The target is the Auto-transporter adhesin head GIN domain-containing protein.

Target sequence: MGSLQTLAFLAGLGTADPSAAEMAAPVDLSGVDAVVVTGEGLSVAATTDPARPLLAALRRTEDCATTLKVDGHVLTVDVREQSSIWPRDYRPTLSLNLRPGTGLALRPAAVEATLDGRFGAVAVQAHAARLSLSGRARTLDLTANAVQATLRADDPGEAIRIQADAADLDLSFRRGTPVSWVVDARMSLVDSAIPAAAGDRPPLVSIKGDFVRARIGYDD

Starting binder: MTKKEFEKRFEKFEKKREELKKLIEESKGNPKANIKKKFKQFDEVFEALPELLNSIVSFAKEEEK

Backbone model:
């Protein structure tokens, strides 16, 4: 119960490595189908491995104001700096193991996210975002000033939308995937093994921005 | 990595992006004008990008190498 209080209610009192004492700090995630993350800067690592216990754990939050709570079907996480000067080692990290199909909304000022598994709607809204996704998202929406994204999709899902002032993208799909894509940018460099979309139907992959550098191909 | 270092790198990234945007606007009447400079500045934007993104969160393990 004390660990849940620290993770759920006590902003700025997340004190140690989640595994430091004797516990991962468990939160009841059994009903969760969506996660919302806000705050300033953090790293997020998420999996959907049904062979492992559900997990939501924050680390390196000693000098951060933190909130981690479940309300209905939503896990809400907020991580903010508690002072105007970052502490000696500001490296807040959120580790998640979720049910397959869980949605993620990542809305901090800056985020580095590593997603491995099968997710629902994944939405990222930030000033700066680095994303690595292996597996599948039902939909993927990235909006930021600066984006670097690597996608290794064994299933392309329904839509991939990226909107950025500058985007550096490496998109790999399973061979045989019917991928359609379009890029609308002031200046772009696209190296693609897959022809750009023709016709007027919405493409699977839509990339918009000022400056886009993209590699689109197959994962062999 | 500090919040000020992230903000400094974000400002650098924004300056490179704005420089290229201005160059493109100044030459829209002559698209071939400054084409080598446009590609050089394009490369500079994408060199500044990982520098910015590396400042989001740094791990102690990476510093040990």
């Amino acid at each position: 119960m004390g660990s849940l209080q620290t993770l759920a209610f006590l902003a700025g009192l997340g004190t140690a490595d989640p595994s430091a004492a004797e516990m991962a700090a468990p939160v009841d995630l059994s009903g969760v189908d969506a996660v919302v993350v806000t705050g300033e800067g953090l790293s997020v690592a998420a999996t959907t491995d049904p062979a492992r216990p559900l997990l939501a754990a924050l680390r390196r939050t000693e000098d951060c104001a933190t909130t981690l709570k479940v309300d209905g079907h939503v896990l809400t996480v907020d991580v903010r700096e508690q002072s105007s000067i970052w502490p000696r080692d500001y490296r807040p990290t959120l580790s998640l193991n979720l049910r397959p199909g869980t949605g993620l909304a990542l809305r901090p000022a800056a985020v580095e996210a590593t997603l491995d598994g099968r997710f629902g709607a994944v939405a990222v809204q930030a000033h700066a975002a680095r994303l690595s996704l292996s597996g599948r998202a039902r939909t993927l929406d990235l909006t930021a000033n600066a984006v670097q994204a690597t996608l290794r999709a064994d299933d392309p899902g329904e839509a991939i939308r990226i909107q950025a002032d500058a985007a550096d993208l490496d998109l790999s799909f399973r061979r045989g995937t019917p991928v359609s894509w379009v890029v609308d940018a002031r200046m772009s460099l696209v190296d693609s093994a897959i022809p750009a979309a023709a016709g007027d139907r919405p493409p699977l992959v839509s990339i918009k921005g000022d400056f886009v550098r993209a590699r689109i191909g197959y994962d062999d | 990595m500090t919040k000020k270092e992230f903000e400094k790198r974000f400002e650098k990234f924004e300056k490179k992006r704005e420089e290229l945007k201005k160059l493109i606007e100044e030459s829209k009447g002559n698209p071939k004008a400054n084409i080598k400079k446009k590609f050089k500045q394009f490369d500079e934007v994408f060199e500044a990008l990982p520098e910015l993104l590396n400042s989001i969160v740094s791990f102690a393990k990476e510093e040990e190498k």

Every structure and binding effect described here is computed rather than measured.

## Step 1

Problem: How do the binder edits Leu53→Ile and Val57→Leu compare with the parent, here the starting design?

Solution: The variant ranks lower and is dropped. On the binder's second helix, Ile53 keeps the leucine's contacts with target Ala128, Ala129, Arg130 and Gln148, while position 57 trades target Ser43 for Glu112 and Arg130. A larger hydrophobic group may suit those charged neighbours poorly, but the contacts give no clear cause.

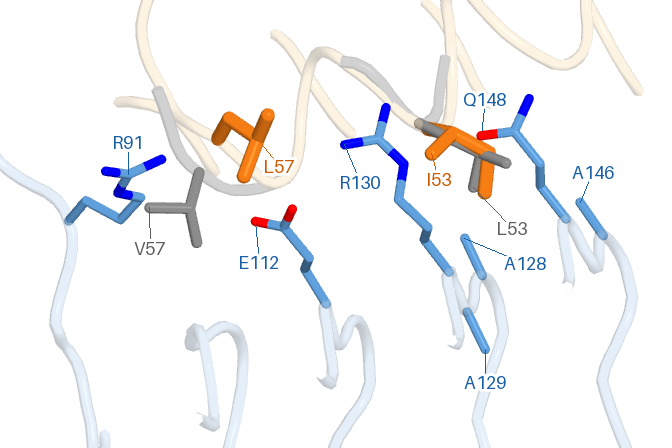
Leu53→Ile and Val57→Leu near target Glu112, Ala128 and Arg130, with old side chains gray, new ones orange and target residues blue. Here and below, any dashes link polar atoms that lie close in one sampled model; the text counts only contacts that most of the models share.

## Step 2

Problem: What follows from Lys21→Glu, Glu25→Gln and Leu49→Gly?

Solution: The design scores far below the parent, which stays. In the parent, first-helix Lys21 lies near the like-charged target Arg186, and binder Glu25 forms a salt bridge with that arginine. Second-helix Leu49 rests on target Ala146 and Asp168. The variant cannot be placed reliably, but lost packing and glycine's weak helix preference could outweigh any relief of repulsion.

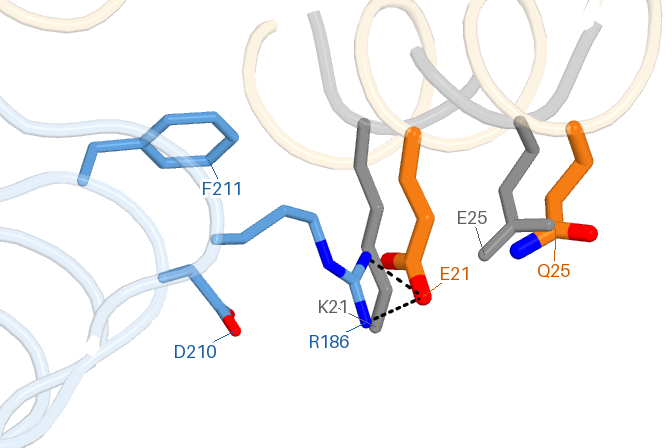
Lys21→Glu and Glu25→Gln with target Arg186, Asp210 and Phe211.

## Step 3

Problem: How does the binder fare with Phe10→Val and Lys21→Leu, both in its first helix?

Solution: It comes out behind in the prediction, so neither edit is kept. Leu21 removes a positive charge beside target Arg186 and also reaches Asp210 and Phe211. Val10, however, loses the ring's contacts with target His127 and Asn145, which may be the costlier change.

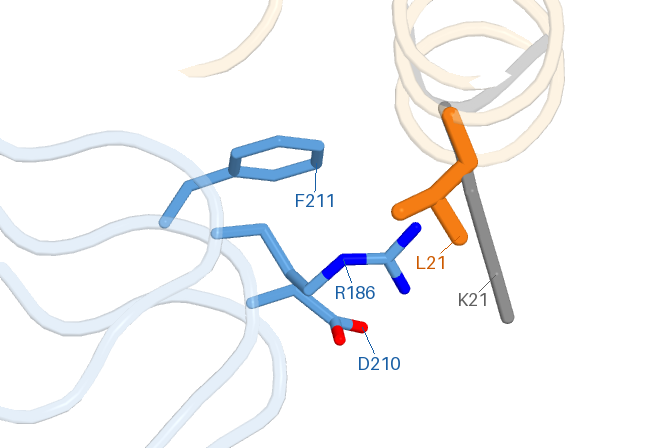
Lys21→Leu beside target Arg186, Asp210 and Phe211.

## Step 4

Problem: What is the effect of Phe13→Asn, Leu49→Ser and Phe59→Lys?

Solution: The predicted effect is strongly negative, and the parent stands. Binder Phe13 normally covers target Asn145, Ala146 and Ala166, sharing Ala146 with binder Leu49, while Phe59 has no steady partner. Small polar side chains probably cover these alanines poorly, though there is no dependable model of the complex to confirm it.

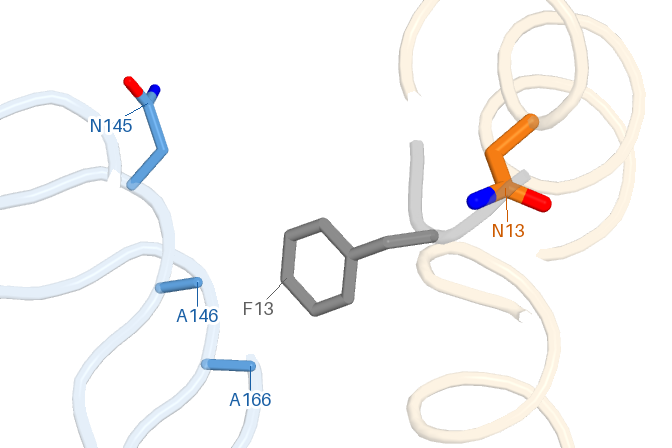
Phe13→Asn laid onto the parent's pose, with target Asn145, Ala146 and Ala166.

## Step 5

Problem: Where does a binder with Leu20→Phe and Ile56→Thr rank?

Solution: It ranks far lower and is discarded. In the parent, Leu20 meets target Phe211, and Ile56 sits against target Ala110, Val111 and Ala128. A ring might crowd the first site, and threonine brings a hydroxyl to the nonpolar second. The variant's placement is uncertain, so both remain guesses.

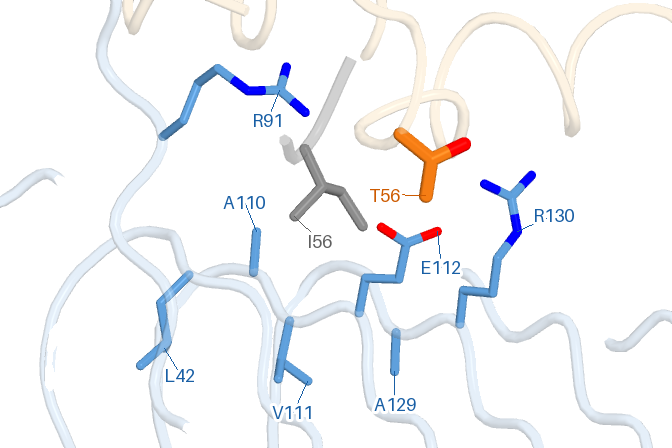
Ile56→Thr laid onto the parent's pose, near target Ala110, Val111 and Glu112.

## Step 6

Problem: What happens when Phe10→Leu, Leu53→Ile and Phe59→Lys are combined?

Solution: The set is predicted to be very harmful and is left behind. No trustworthy arrangement of the complex emerges. The edits remove the ring that meets target His127 and Asn145, reshape the side chain over target Ala128 and Ala129, and add a charge late in the second helix. Their shares cannot be separated.

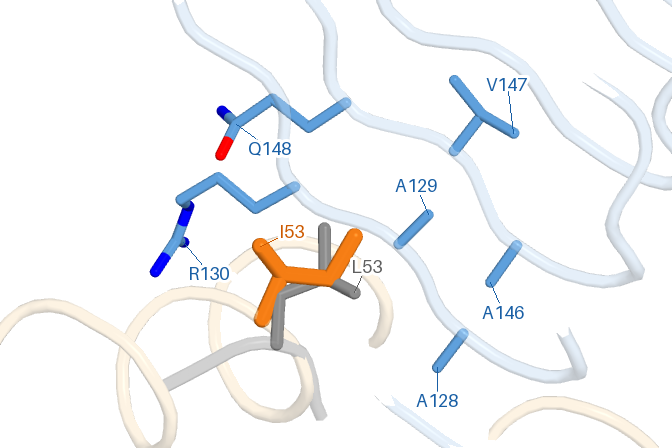
Leu53→Ile laid onto the parent's pose, near target Ala128, Arg130 and Gln148.

## Step 7

Problem: What do Arg9→His and Phe59→Lys, one on each helix, do?

Solution: The variant scores far below the parent and is rejected. Neither original residue steadily touches the target, and the variant has no reliable placement, so contacts do not explain this. All designs with Lys59 so far fall well behind, but each carries other edits too.

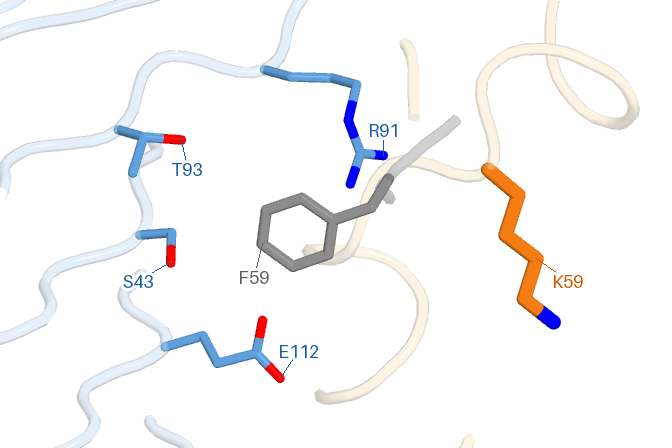
Phe59→Lys laid onto the parent's pose, with target Ser43, Arg91, Thr93 and Glu112.

## Step 8

Problem: How does the prediction respond to Thr2→Asp and Ser58→Gly?

Solution: The design ranks higher and becomes the parent. Thr2, in the binder's opening loop, only grazes target Trp86, and second-helix Ser58 brushes target Asp89 and Arg91. Neither replacement makes a steady contact. Elsewhere, binder Leu49 leaves target Asp168 and gains Val147 and Ala166. These nonpolar partners may suit leucine better, though the link to either edit is unclear.

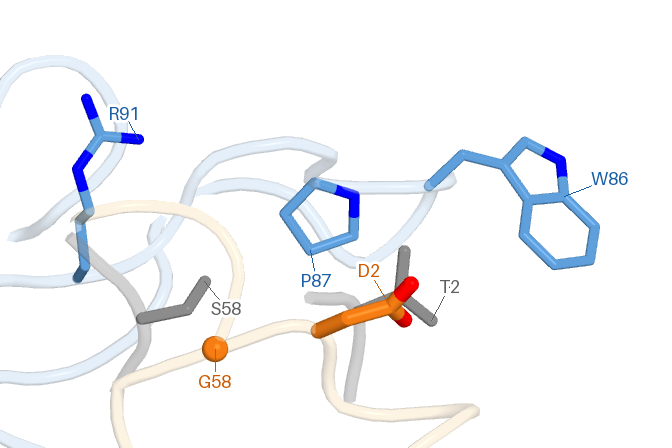
Ser58→Gly and Thr2→Asp with target Trp86, Pro87 and Arg91.

## Step 9

Problem: What comes of Phe39→Leu, Ile56→Leu and Glu63→Ala along the second helix?

Solution: This variant comes out far behind in the prediction, leaving the parent in place. Leu39 keeps target Met187 but loses Leu189. Leu56 meets target Gly41, Tyr90 and Ala110 without Val111 or Ala128, and Ala63 gives up a salt bridge to target Arg91. The binder shifts, and its Phe10 and Phe13 lose target Asn145, suggesting that shape matters even among hydrophobic residues.

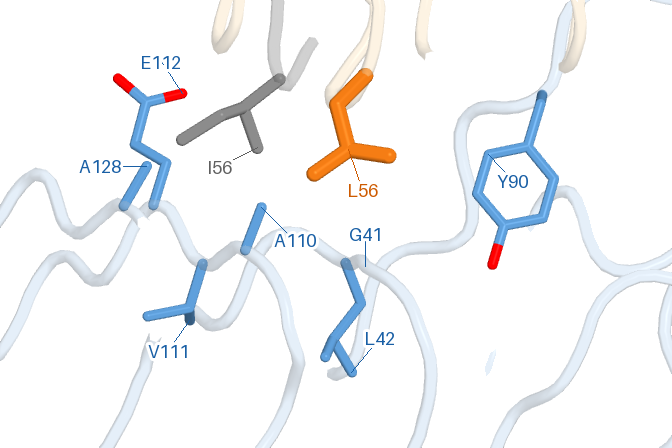
Ile56→Leu among target Gly41, Tyr90, Ala110, Val111 and Ala128.

## Step 10

Problem: How do Glu25→Leu, Phe46→Trp and Ala60→Gly affect the design?

Solution: Their predicted effect is sharply negative, and none is kept. Trp46 retains the phenylalanine's partners, target Ala167, Asp168, Phe211, Val212 and Arg213, and adds Ala166. Leu25 loses the salt bridge to target Arg186, and Gly60 loses faint contacts with target Arg60 and Arg91. Binder Phe42 also loses target Arg213. The missing charge, the bulkier ring or a more flexible helix could each contribute.

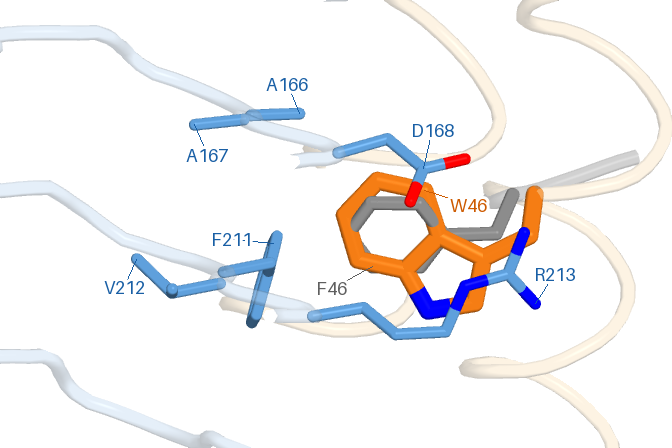
Phe46→Trp with target Ala166, Ala167, Asp168, Phe211, Val212 and Arg213.

## Step 11

Problem: What results from Lys3→Arg, Phe46→Tyr and Leu49→Gly?

Solution: The design ranks much lower and is set aside. Its position on the target is unresolved. Arg3 preserves the charge that pairs with target Glu40 in the parent, but Tyr46 adds a hydroxyl to a closely surrounded ring, and Gly49 has no side chain to cover target Val147 and Ala166. With steps 2 and 4, this suggests that position 49 needs nonpolar bulk, though no variant isolates it.

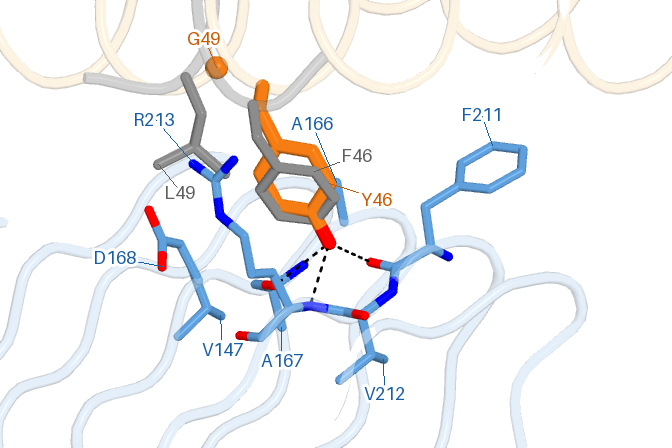
Phe46→Tyr and Leu49→Gly near target Val147, Ala166, Asp168 and Phe211.

## Step 12

Problem: Where do Arg17→Val, Glu63→Asn and Glu64→Asp leave the binder?

Solution: It scores about level with the parent, which is retained. First-helix Val17 still meets target Phe211 but loses salt bridges to Asp165 and Asp210. Asn63 loses the bridge to target Arg91, and position 64 remains without a steady partner. Binder Lys21 now pairs with target Asp210, perhaps compensating.

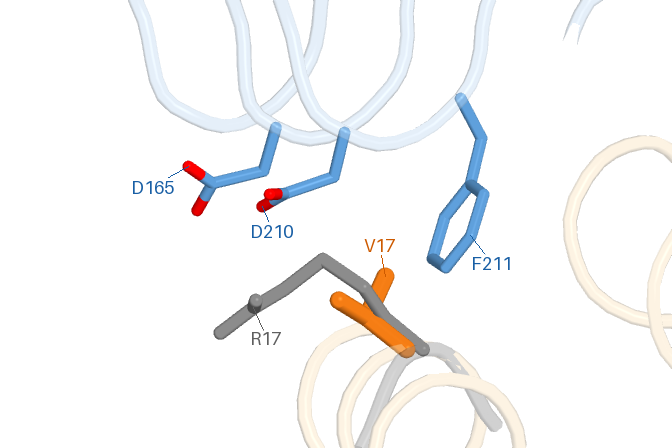
Arg17→Val with target Asp165, Asp210 and Phe211.

## Step 13

Problem: What if Arg17→Val comes with Pro50→Gln and Glu62→Asp?

Solution: The design comes out ahead in the prediction and is the new parent. Val17 again keeps only target Phe211, and position 62 has no steady contact before or after. Where Pro50 just brushes target Arg130, Gln50 hydrogen-bonds to both Arg130 and Asp168. Glutamine can donate and accept hydrogen bonds, and it suits a helix better than proline. Given step 12, it is the likeliest contributor, though it is not tested alone.

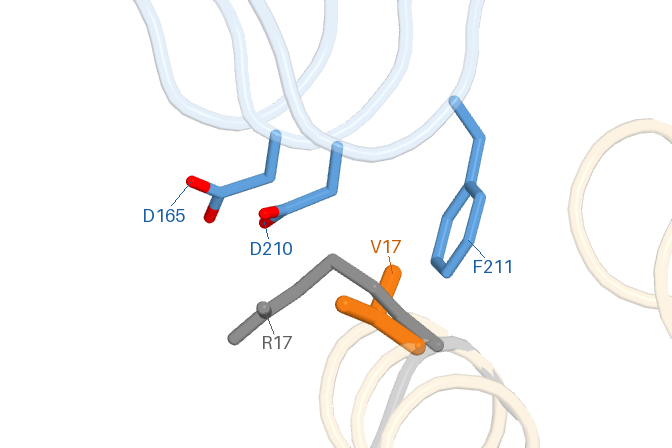
Arg17→Val beside target Asp165, Asp210 and Phe211.

## Step 14

Problem: How do Leu53→Ile and Val57→Leu fare on this parent?

Solution: Here they are predicted to be harmless but bring no clear gain, so the parent stays. Ile53 loses target Ala128 and Ala129, while Leu57 adds target Arg130 to Glu112. Binder Gln50 switches from target Asp168 to Gln148, and binder Asn54 loses its hydrogen bond to target Arg130. The contrast with step 1 suggests that the pair's cost depends on the surrounding sequence.

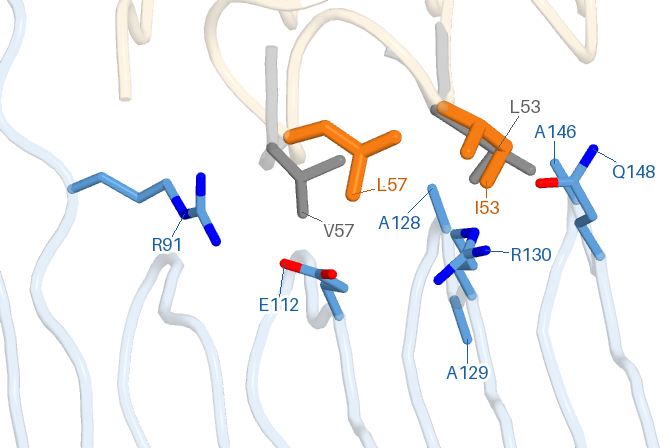
Leu53→Ile and Val57→Leu with target Glu112, Ala128, Arg130 and Gln148.

## Step 15

Problem: What about Lys4→Arg together with Leu53→Ile and Val57→Leu?

Solution: The ranking is essentially unchanged, and the edits are not adopted. Neither side chain at binder position 4 steadily touches the target. Ile53 and Leu57 sit much as in step 14, with an added backbone hydrogen bond between Leu57 and target Arg91. Gains and losses appear to balance.

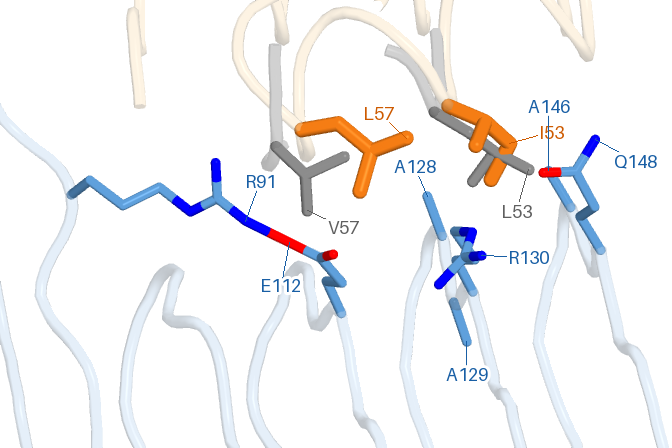
Leu53→Ile and Val57→Leu near target Arg91, Glu112, Arg130 and Gln148.

## Step 16

Problem: What is predicted for Glu14→Gln, Ile24→Val and Val57→Leu?

Solution: The predicted effect is roughly neutral, so the parent carries on. Position 14 has no steady partner either way. The shorter Val24 only skims target Phe211, which binder Val45 also loses, while Leu57 reaches target Arg91 as well as Glu112. The gain at one site may offset looser packing at the other.

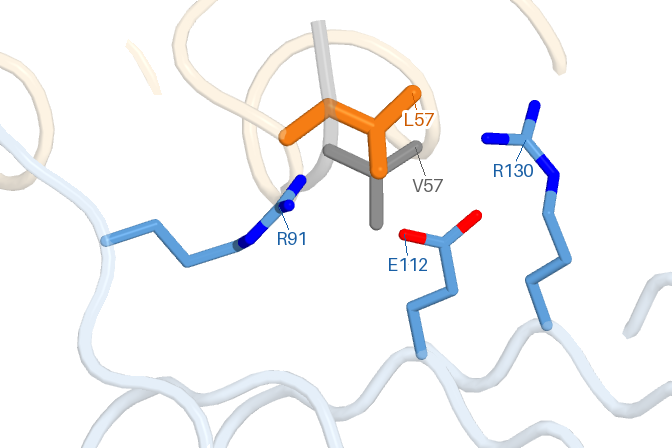
Val57→Leu with target Arg91, Glu112 and Arg130.

## Step 17

Problem: How does a design with Leu53→Gln and Ala60→Gly compare?

Solution: It scores below the parent and is not kept. Gln53 leaves target Ala128, Ala129 and Gln148, hydrogen-bonds to the backbone of target Val111 and lies against Glu112 and Arg130. Position 60 still grazes target Arg91. The binder shifts, with its Phe6 losing target Ala128 and its Phe10 and Phe13 losing target Asn145. The new hydrogen bond probably does not repay the lost packing.

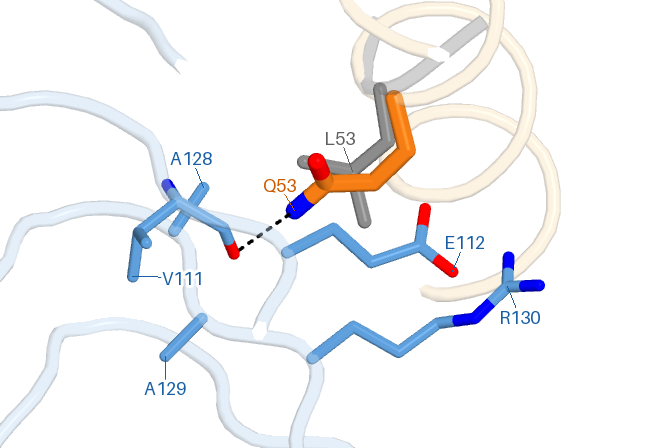
Leu53→Gln, with the parent laid onto the new pose, near target Val111, Glu112, Ala128 and Arg130.

## The design and its target

The best design overall comes from step 13 and ranks above the start, with a confidently predicted interface. It carries Thr2→Asp, Arg17→Val, Pro50→Gln, Ser58→Gly and Glu62→Asp.

Final binder: MDKKEFEKRFEKFEKKVEELKKLIEESKGNPKANIKKKFKQFDEVFEALQELLNSIVGFAKDEEK

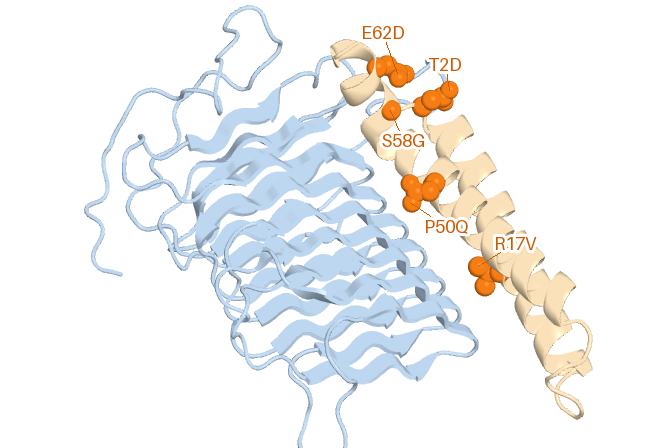
The final complex, with the target pale blue, the binder pale orange and side chains that differ from the start as orange spheres.

The predictions favor two helices that lay a hydrophobic face across the target's alanine-rich strands. Binder Phe6, Phe10 and Phe13 cover target Ala110, His127, Ala128, Asn145 and Ala146. Binder Leu20, Phe39, Phe42 and Phe46 gather around target Met187, Leu189 and Phe211, and the binder's aliphatic Leu49, Leu53 and Ile56 complete the face. Polar groups are favored beside it, with binder Gln50 between target Arg130 and Asp168, and binder Asn54 also bonding to that arginine. In the combinations tried, binder positions 4, 14, 17 and 24 tolerate change.

The predictions disfavor designs that shrink binder Phe10, Phe13, Phe39 or Leu49, enlarge Leu20 or Phe46, make position 53 or 56 polar, remove the charge at 25, or put lysine at 59. Because these edits all come in combinations, each is a caution rather than an isolated cause.